# Shaping a nanobody for a MoaD/ThiS family protein

The site on this target, a MoaD/ThiS family protein from Bacteroidota, poses a mixed chemical problem. Hydrophobic side chains lie among acidic and basic ones, so a binder must cover the oily surface while offering partners to polar groups that it separates from water.

Target sequence: MKVQVFAVLKDHFDKEFEVHANISNAQELKNFLIQSRPETKNILNNCRFAVDDEFVEMNFKLKIDDTIAIIPPSSGG

Starting nanobody: DVQLVESGGGSVQAGGSLRLSCAASGRGFTFRFMAWFRQAPGKEREFVVAITAKSGSASYADSVKGRFTISVDNAKDTVYLQMNSLKPEDTAVYYCAAIALRKDTGIDEDYWGLGTQVTVSS

Backbone model:
């Protein structure tokens, strides 16, 4: 699946990157990213996740060909 | 570039209402998301509401659900936040934000306004 990050998250992740891990839903994706970059835990817990430019809840099932936008609460600067 | 200018802030008594506006301007952009955030003194900026340009669906923070309503006037490129039943806890600087696709590069960027003060007195 492809991930796009914005604002302050660009200080911690590439703006766009692939995730190849076995991830079933939006909560698991969030947990995977936090594990990869523990300093982002508070930022990621306040983010909104969108698939196909529609906001999703944490239990939203993700598919391997999905593109997920992660929208944090603040600009990176 | 995209410019976001907030207006409509001010002072109101608890239980009152205010309507914030965010006027977006710029050429060569396609908006994906528009949002409102707020920051109270001594606190981190927090999410209030966002709306998608694609379908107009909205996602609200639990603390404002049922009291705040976001809407879009596409003809004016303006996003509104209707704030009803205001509480002293709603006192903050409210920021407008957008994610827009830049047509010349194909790259999505985030944009932020300078903020408008909302003060709710008890």
């Amino acid at each position: 699946m492809k991930v796009q990050v914005f604002a302050v998250l660009k200080d911690h992740f590439d703006k766009e990157f692939e995730v190849h891990a076995n991830i079933s839903n939006a909560q698991e994706l969030k947990n995977f990213l936090i594990q990869s970059r523990p300093e982002t835990k508070n930022i990621l817990n306040n983010c909104r996740f969108a698939v196909d430019d529609e906001f999703v809840e944490m239990n939203f099932k993700l598919k391997i060909d999905d593109t997920i936008a992660i929208i944090p609460p603040s600009s990176g600067g | 570039d995209v410019q976001l200018v907030e207006s409509g802030g001010g002072s109101v008594q608890a239980g009152g209402s205010l309507r914030l506006s965010c006027a977006a301007s710029g050429r060569g952009f396609t908006f994906r998301f528009m949002a409102w955030f707020r920051q109270a003194p001594g606190k981190e900026r927090e999410f209030v509401v966002a709306i998608t340009a694609k379908s107009g669906s909205a996602s609200y923070a639990d603390s404002v659900k049922g009291r705040f309503t976001i809407s879009v006037d596409n003809a004016k490129d303006t996003v509104y936040l209707q704030m009803n039943s205001l509480k002293p806890e709603d006192t903050a600087v409210y920021y407008c934000a957008a994610i827009a696709l830049r047509k010349d590069t194909g790259i999505d960027e985030d944009y932020w306004g300078l903020g408008t003060q909302v003060t709710v007195s008890s």

All structures and binding changes here are computed predictions, not laboratory measurements. Numbering is sequential along each chain and follows no antibody scheme. Each round makes replacements in the working design, the best so far, within the three binding loops, CDR1 to CDR3.

## Round 1: I99L

Given I99L, the binder will likely bind no differently. Ile99 in CDR3 rests against target Phe6 and Ile71, while the equally hydrophobic leucine keeps only Phe6. Binder Lys54 also stops packing against target Asp53, and binder Glu109 loses its salt bridge to target Lys10. The contacts do not explain why these losses are tolerated. The working design is unchanged.

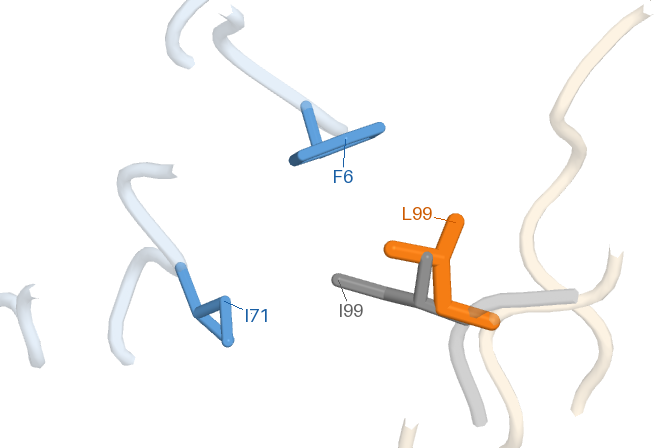
I99L, with the old side chain gray, the new one orange, and target Phe6 and Ile71 blue. Only one of the repeated predictions is pictured each time, with dashes for its possible hydrogen bonds; the text follows the consensus of the predictions, so the two can differ.

## Round 2: T52L+S55Y+S57N

The T52L+S55Y+S57N variant seems, as modelled, to bind less strongly than the working design, and is dropped. In CDR2, Thr52 touches target Phe55, while Ser55 and Ser57 hydrogen-bond to target Glu54. Larger side chains may disrupt these close contacts, but the variant cannot be placed reliably.

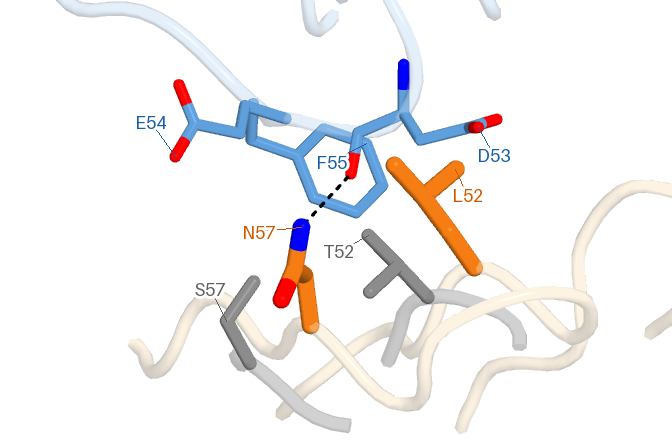
T52L and S57N beside target Asp53, Glu54 and Phe55.

## Round 3: S59G

The predicted effect of S59G on binding is negative, so Ser59 stays. This CDR2 serine lies against target Phe55. The variant's contacts are uncertain, but glycine plausibly removes that packing and loosens the backbone.

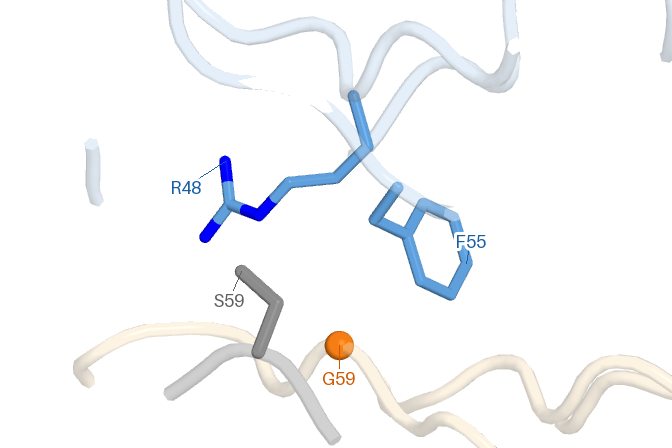
S59G beside target Arg48 and Phe55.

## Round 4: R32K+F33H+D110L

Note that R32K+F33H+D110L is expected to weaken the complex, and is not kept. In CDR1, Arg32 bonds to target Gln4 and Asp53, and Phe33 covers target Ala50, Asp53, Phe55 and Ile71. In CDR3, Asp110 pairs with target Lys10 and hydrogen-bonds to the target's Ala7 backbone. A leucine side chain can do neither, although without a dependable structure or separate tests no single replacement takes the blame.

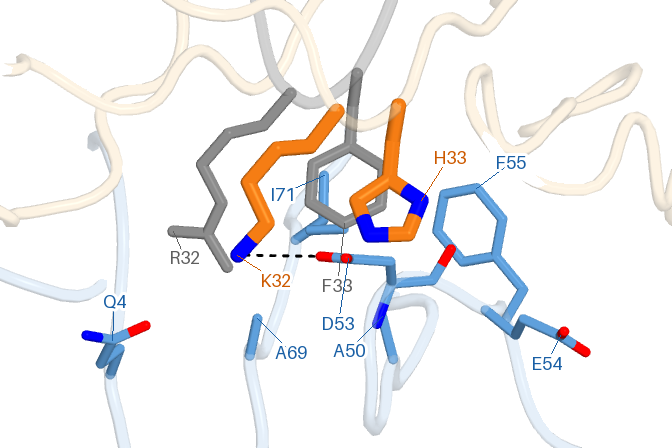
R32K and F33H among target Gln4, Ala50, Asp53, Phe55 and Ile71.

## Round 5: R32Y

The R32Y variant is predicted to bind much like the working design, which stays as it is. Binder Arg32 hydrogen-bonds to target Gln4 and forms a salt bridge with target Asp53. Tyrosine lacks the charge, suggesting that the bridge is dispensable, but the variant's geometry is too uncertain to confirm this.

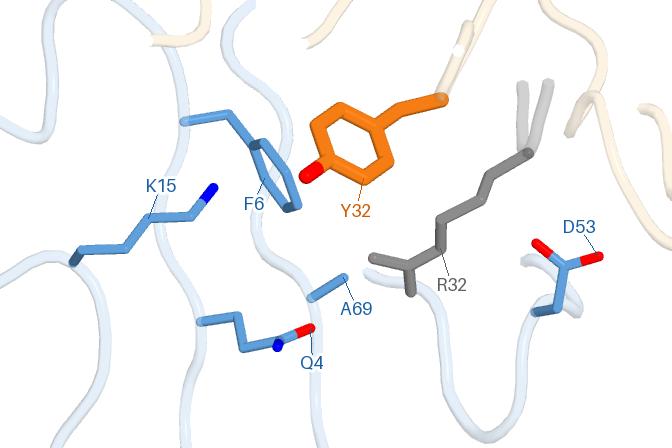
R32Y near target Gln4, Asp53 and Ala69.

## Round 6: A50T+S55H+S59N

Given A50T+S55H+S59N, the binder is predicted to bind worse, so the set is discarded. Ala50 and Ser59 of CDR2 meet target Phe55, and binder Ser55 bonds to target Glu54. Every replacement adds bulk, so crowding is a reasonable guess, though no clear complex emerges.

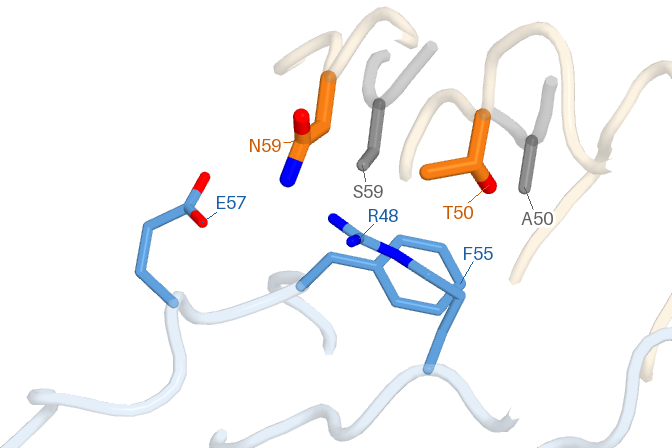
A50T and S59N near target Arg48, Phe55 and Glu57.

## Round 7: T52V+D108E

In the prediction, T52V+D108E appears to bind less strongly, and is set aside. Binder Thr52 touches target Phe55, while Asp108 in CDR3 touches target Phe6 and makes a backbone hydrogen bond with target Lys15. Valine removes a hydroxyl and glutamate lengthens an acid. Either could matter, and the new contacts are unresolved.

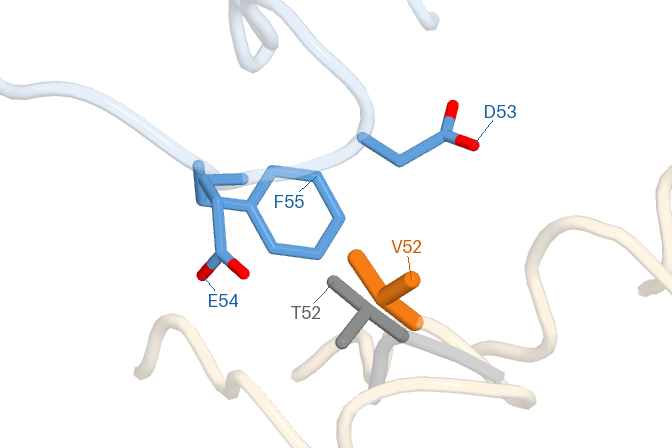
T52V beside target Asp53, Glu54 and Phe55.

## Round 8: F33L+I99L

The computed effect of F33L+I99L on binding is positive, and both enter the working design. Binder Leu33 keeps only target Ile71 from phenylalanine's wider footprint, and binder Leu99 keeps target Phe6.

The nanobody also shifts. Its framework gains contacts with the target's tail: Glu44 hydrogen-bonds to target Ser74, Arg45 pairs backbones with target Ser75, and Phe37 moves from target Pro73 to Ser75. Binder Arg32 loses its bridge to target Asp53, and binder Lys54 its bond to the target's Asp52 backbone. Since I99L alone is neutral, F33L appears responsible, alone or in cooperation with it. A smaller side chain may let the surfaces settle differently.

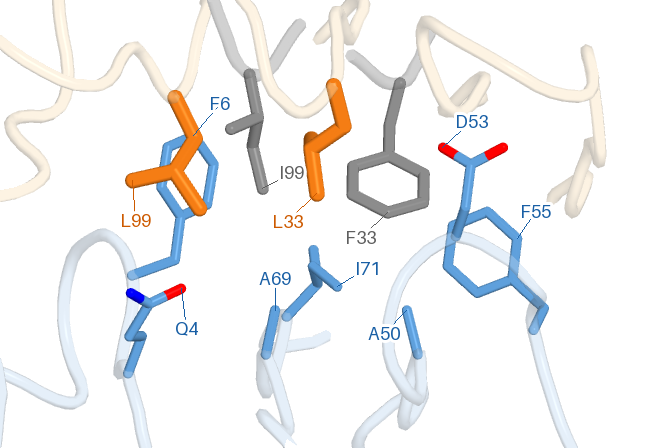
F33L and I99L near target Phe6, Phe55 and Ile71.

## Round 9: A58T+E109D

A58T+E109D is expected to strengthen the complex, and is carried forward. In the shifted arrangement, Glu109 of CDR3 pairs with target Lys15, whereas the shorter Asp109 bridges both Lys10 and Lys15. Position 58 in CDR2 only grazes target Phe55 before and after. The added salt bridge is the likelier cause, though it is not tested alone.

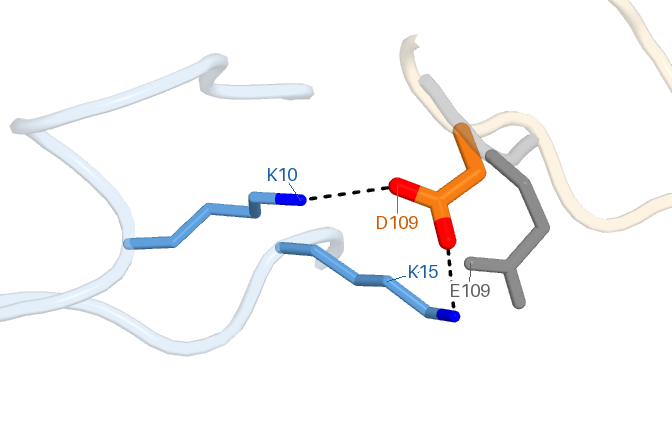
E109D with target Lys10 and Lys15.

## Round 10: A50W+S57K+S59W

The A50W+S57K+S59W variant is predicted to be a far weaker binder, and is dropped. Binder Ala50 and Ser59 sit against target Phe55, with Ser59 now also bonding to target Arg48. Binder Ser57 bonds to target Glu54 and the Phe55 backbone. Two tryptophans and a lysine probably overfill this space, although their placement is unknown.

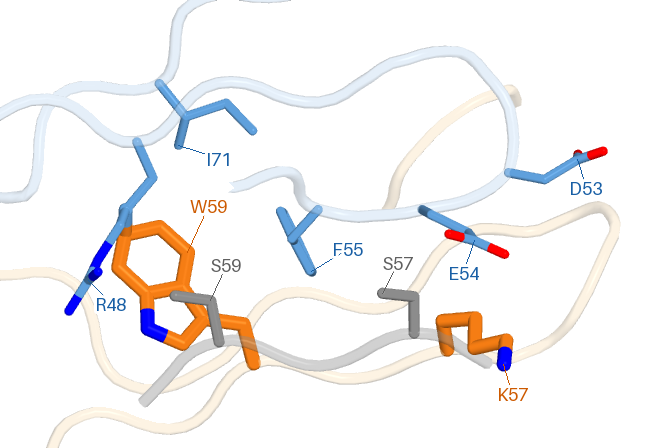
S57K and S59W near target Arg48, Glu54 and Phe55.

## Round 11: S57Y+D110Q

With S57Y+D110Q, the binder's modelled grip is far worse, so neither is kept. The variant has no trustworthy structure, leaving only inference. Tyrosine may be too large to reproduce binder Ser57's bonds to target Glu54 and Phe55. Binder Asp110 touches target Phe6 and pairs with Lys10, a salt bridge that neutral glutamine cannot form.

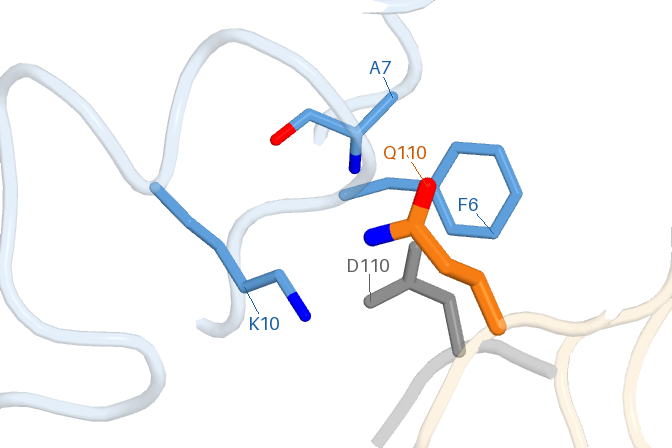
D110Q beside target Phe6, Ala7 and Lys10.

## Round 12: R32S+S55T+D110W

Given R32S+S55T+D110W, the binder is expected to bind far worse, and the working design stands. Binder Arg32 bonds to target Gln4, binder Ser55 to target Asp53 and Glu54, and binder Asp110 to target Lys10. The new contacts cannot be read, but shorter reach, an added methyl and bulk in place of charge could each contribute.

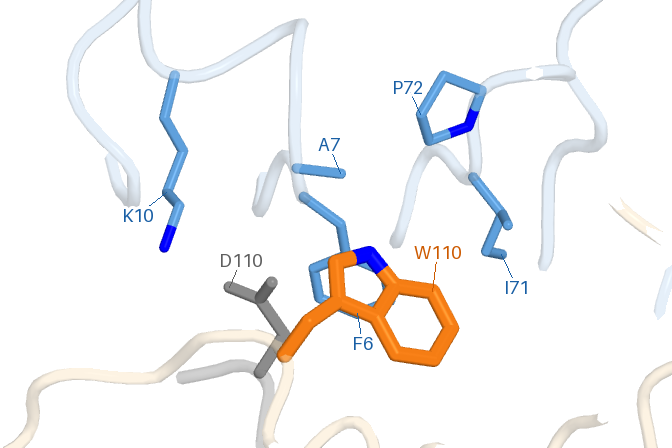
D110W, overlaid on the earlier design's pose, near target Phe6, Ala7 and Lys10.

## Round 13: D108S

The D108S variant seems, by computation, to bind far more strongly, and becomes the working design. Binder Asp108 by now hydrogen-bonds to target Gln4 but lies near target Glu16, another negative charge. Serine keeps the Gln4 bond and gains side-chain and backbone hydrogen bonds with Glu16. Binder Arg32 also gains bonds to the backbone of target Ala50 and Asp52.

The likely explanation is that repulsion gives way to hydrogen bonding. The earlier D108E, which retains the charge, would offer no such relief.

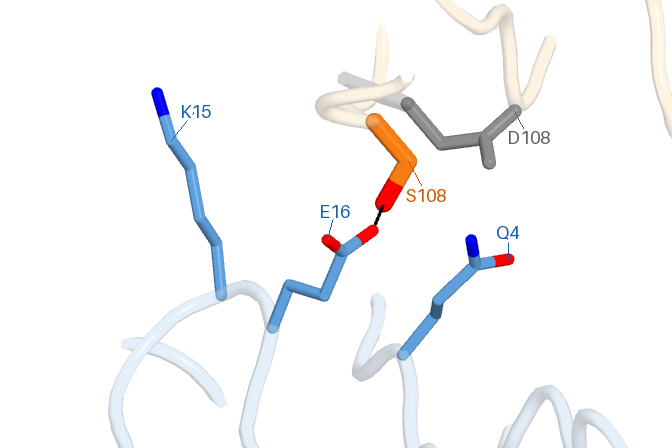
D108S with target Gln4, Lys15 and Glu16.

## Round 14: L33P

The predicted effect of L33P on binding is strongly negative, so Leu33 stays. This binder leucine rests on target Ile71. Proline has less reach and restricts the backbone, so it may lose that contact and distort CDR1, though no reliable structure shows this.

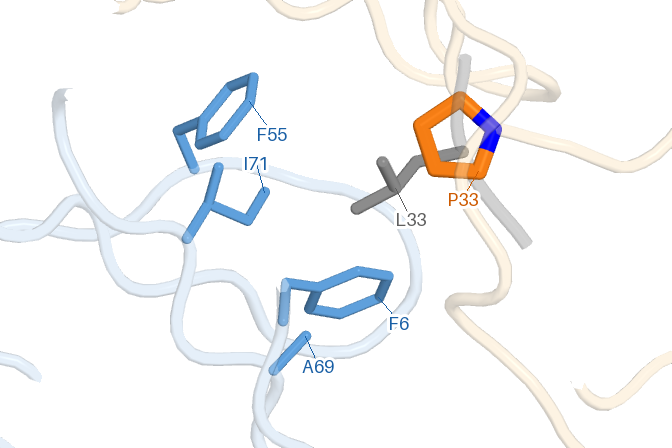
L33P near target Phe6, Phe55, Ala69 and Ile71.

## Round 15: A53K+T105G+I107L

Note that A53K+T105G+I107L is expected to strengthen the complex, and is adopted. In CDR3, Ile107 only brushes target Lys15 and Glu16, whereas Leu107 settles against both, perhaps along their nonpolar stems. Binder Leu99 also gains contact with target Gln4. Position 53 in CDR2 still just skims target Asp53, and position 105 in CDR3 has no consistent partner either way. The contacts point to I107L, but the replacements are not separated.

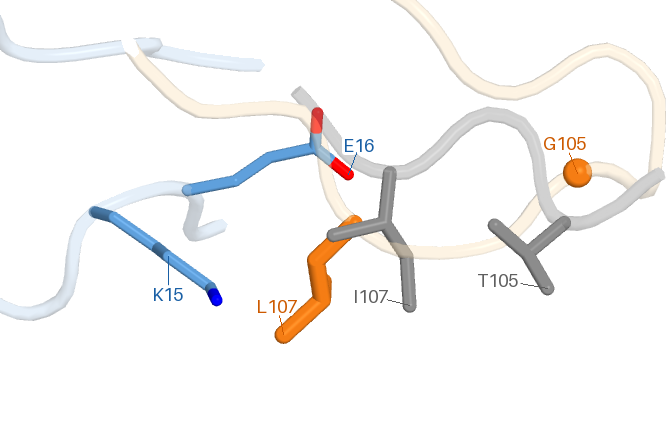
I107L and T105G with target Lys15 and Glu16.

## Round 16: L33K+I51E+S55R

The L33K+I51E+S55R variant is modelled as a far weaker binder, and is discarded. Its orientation is unclear. Lysine puts a charge where binder Leu33 meets hydrophobic target Ile71. Arginine suits target Asp53 and Glu54 in charge, but may be too long to replace binder Ser55's hydrogen bonds. Ile51 of CDR2 scarcely reaches target Phe55, so glutamate there might instead disturb the nanobody's fold.

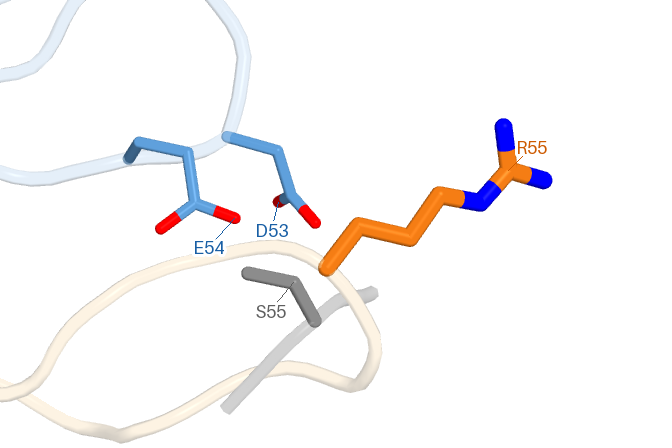
S55R, overlaid on the earlier design's pose, near target Asp53 and Glu54.

## The final design

The best design comes from round 15 and carries F33L+A53K+A58T+I99L+T105G+I107L+D108S+E109D. It is predicted to bind far better than the start, with a confidently modelled interface.

Final sequence: DVQLVESGGGSVQAGGSLRLSCAASGRGFTFRLMAWFRQAPGKEREFVVAITKKSGSTSYADSVKGRFTISVDNAKDTVYLQMNSLKPEDTAVYYCAALALRKDGGLSDDYWGLGTQVTVSS

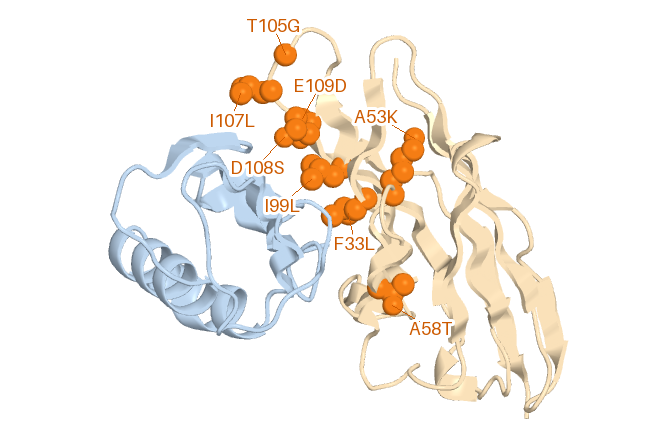
The final complex, with the target pale blue, the binder pale orange and side chains that differ from the start as orange spheres.

## What this target wants from a binder

The predictions favor medium-sized hydrophobic side chains at the centre, with binder Leu33 on target Ile71 and binder Leu99 on target Phe6. Framework residues Phe37, Glu44, Arg45, Phe47 and Trp112 hold the target's tail from Pro73 to Ser75.

In CDR2 they favor small residues: Ala50, Thr52 and Ser59 around target Phe55, and the hydroxyls of Ser55 and Ser57 facing the target's acidic Asp53 and Glu54. In CDR3 they favor acids at 109 and 110 for the target's Lys10 and Lys15, a neutral hydrogen-bonding residue at 108 beside target Glu16, and probably leucine at 107.

They argue against bulk at the small CDR2 positions, glycine at binder position 59, proline or charge at 33, an acid at 108 and loss of the acid at 110. Of these warnings, only glycine at 59, proline at 33 and the acid at 108 rest on single replacements.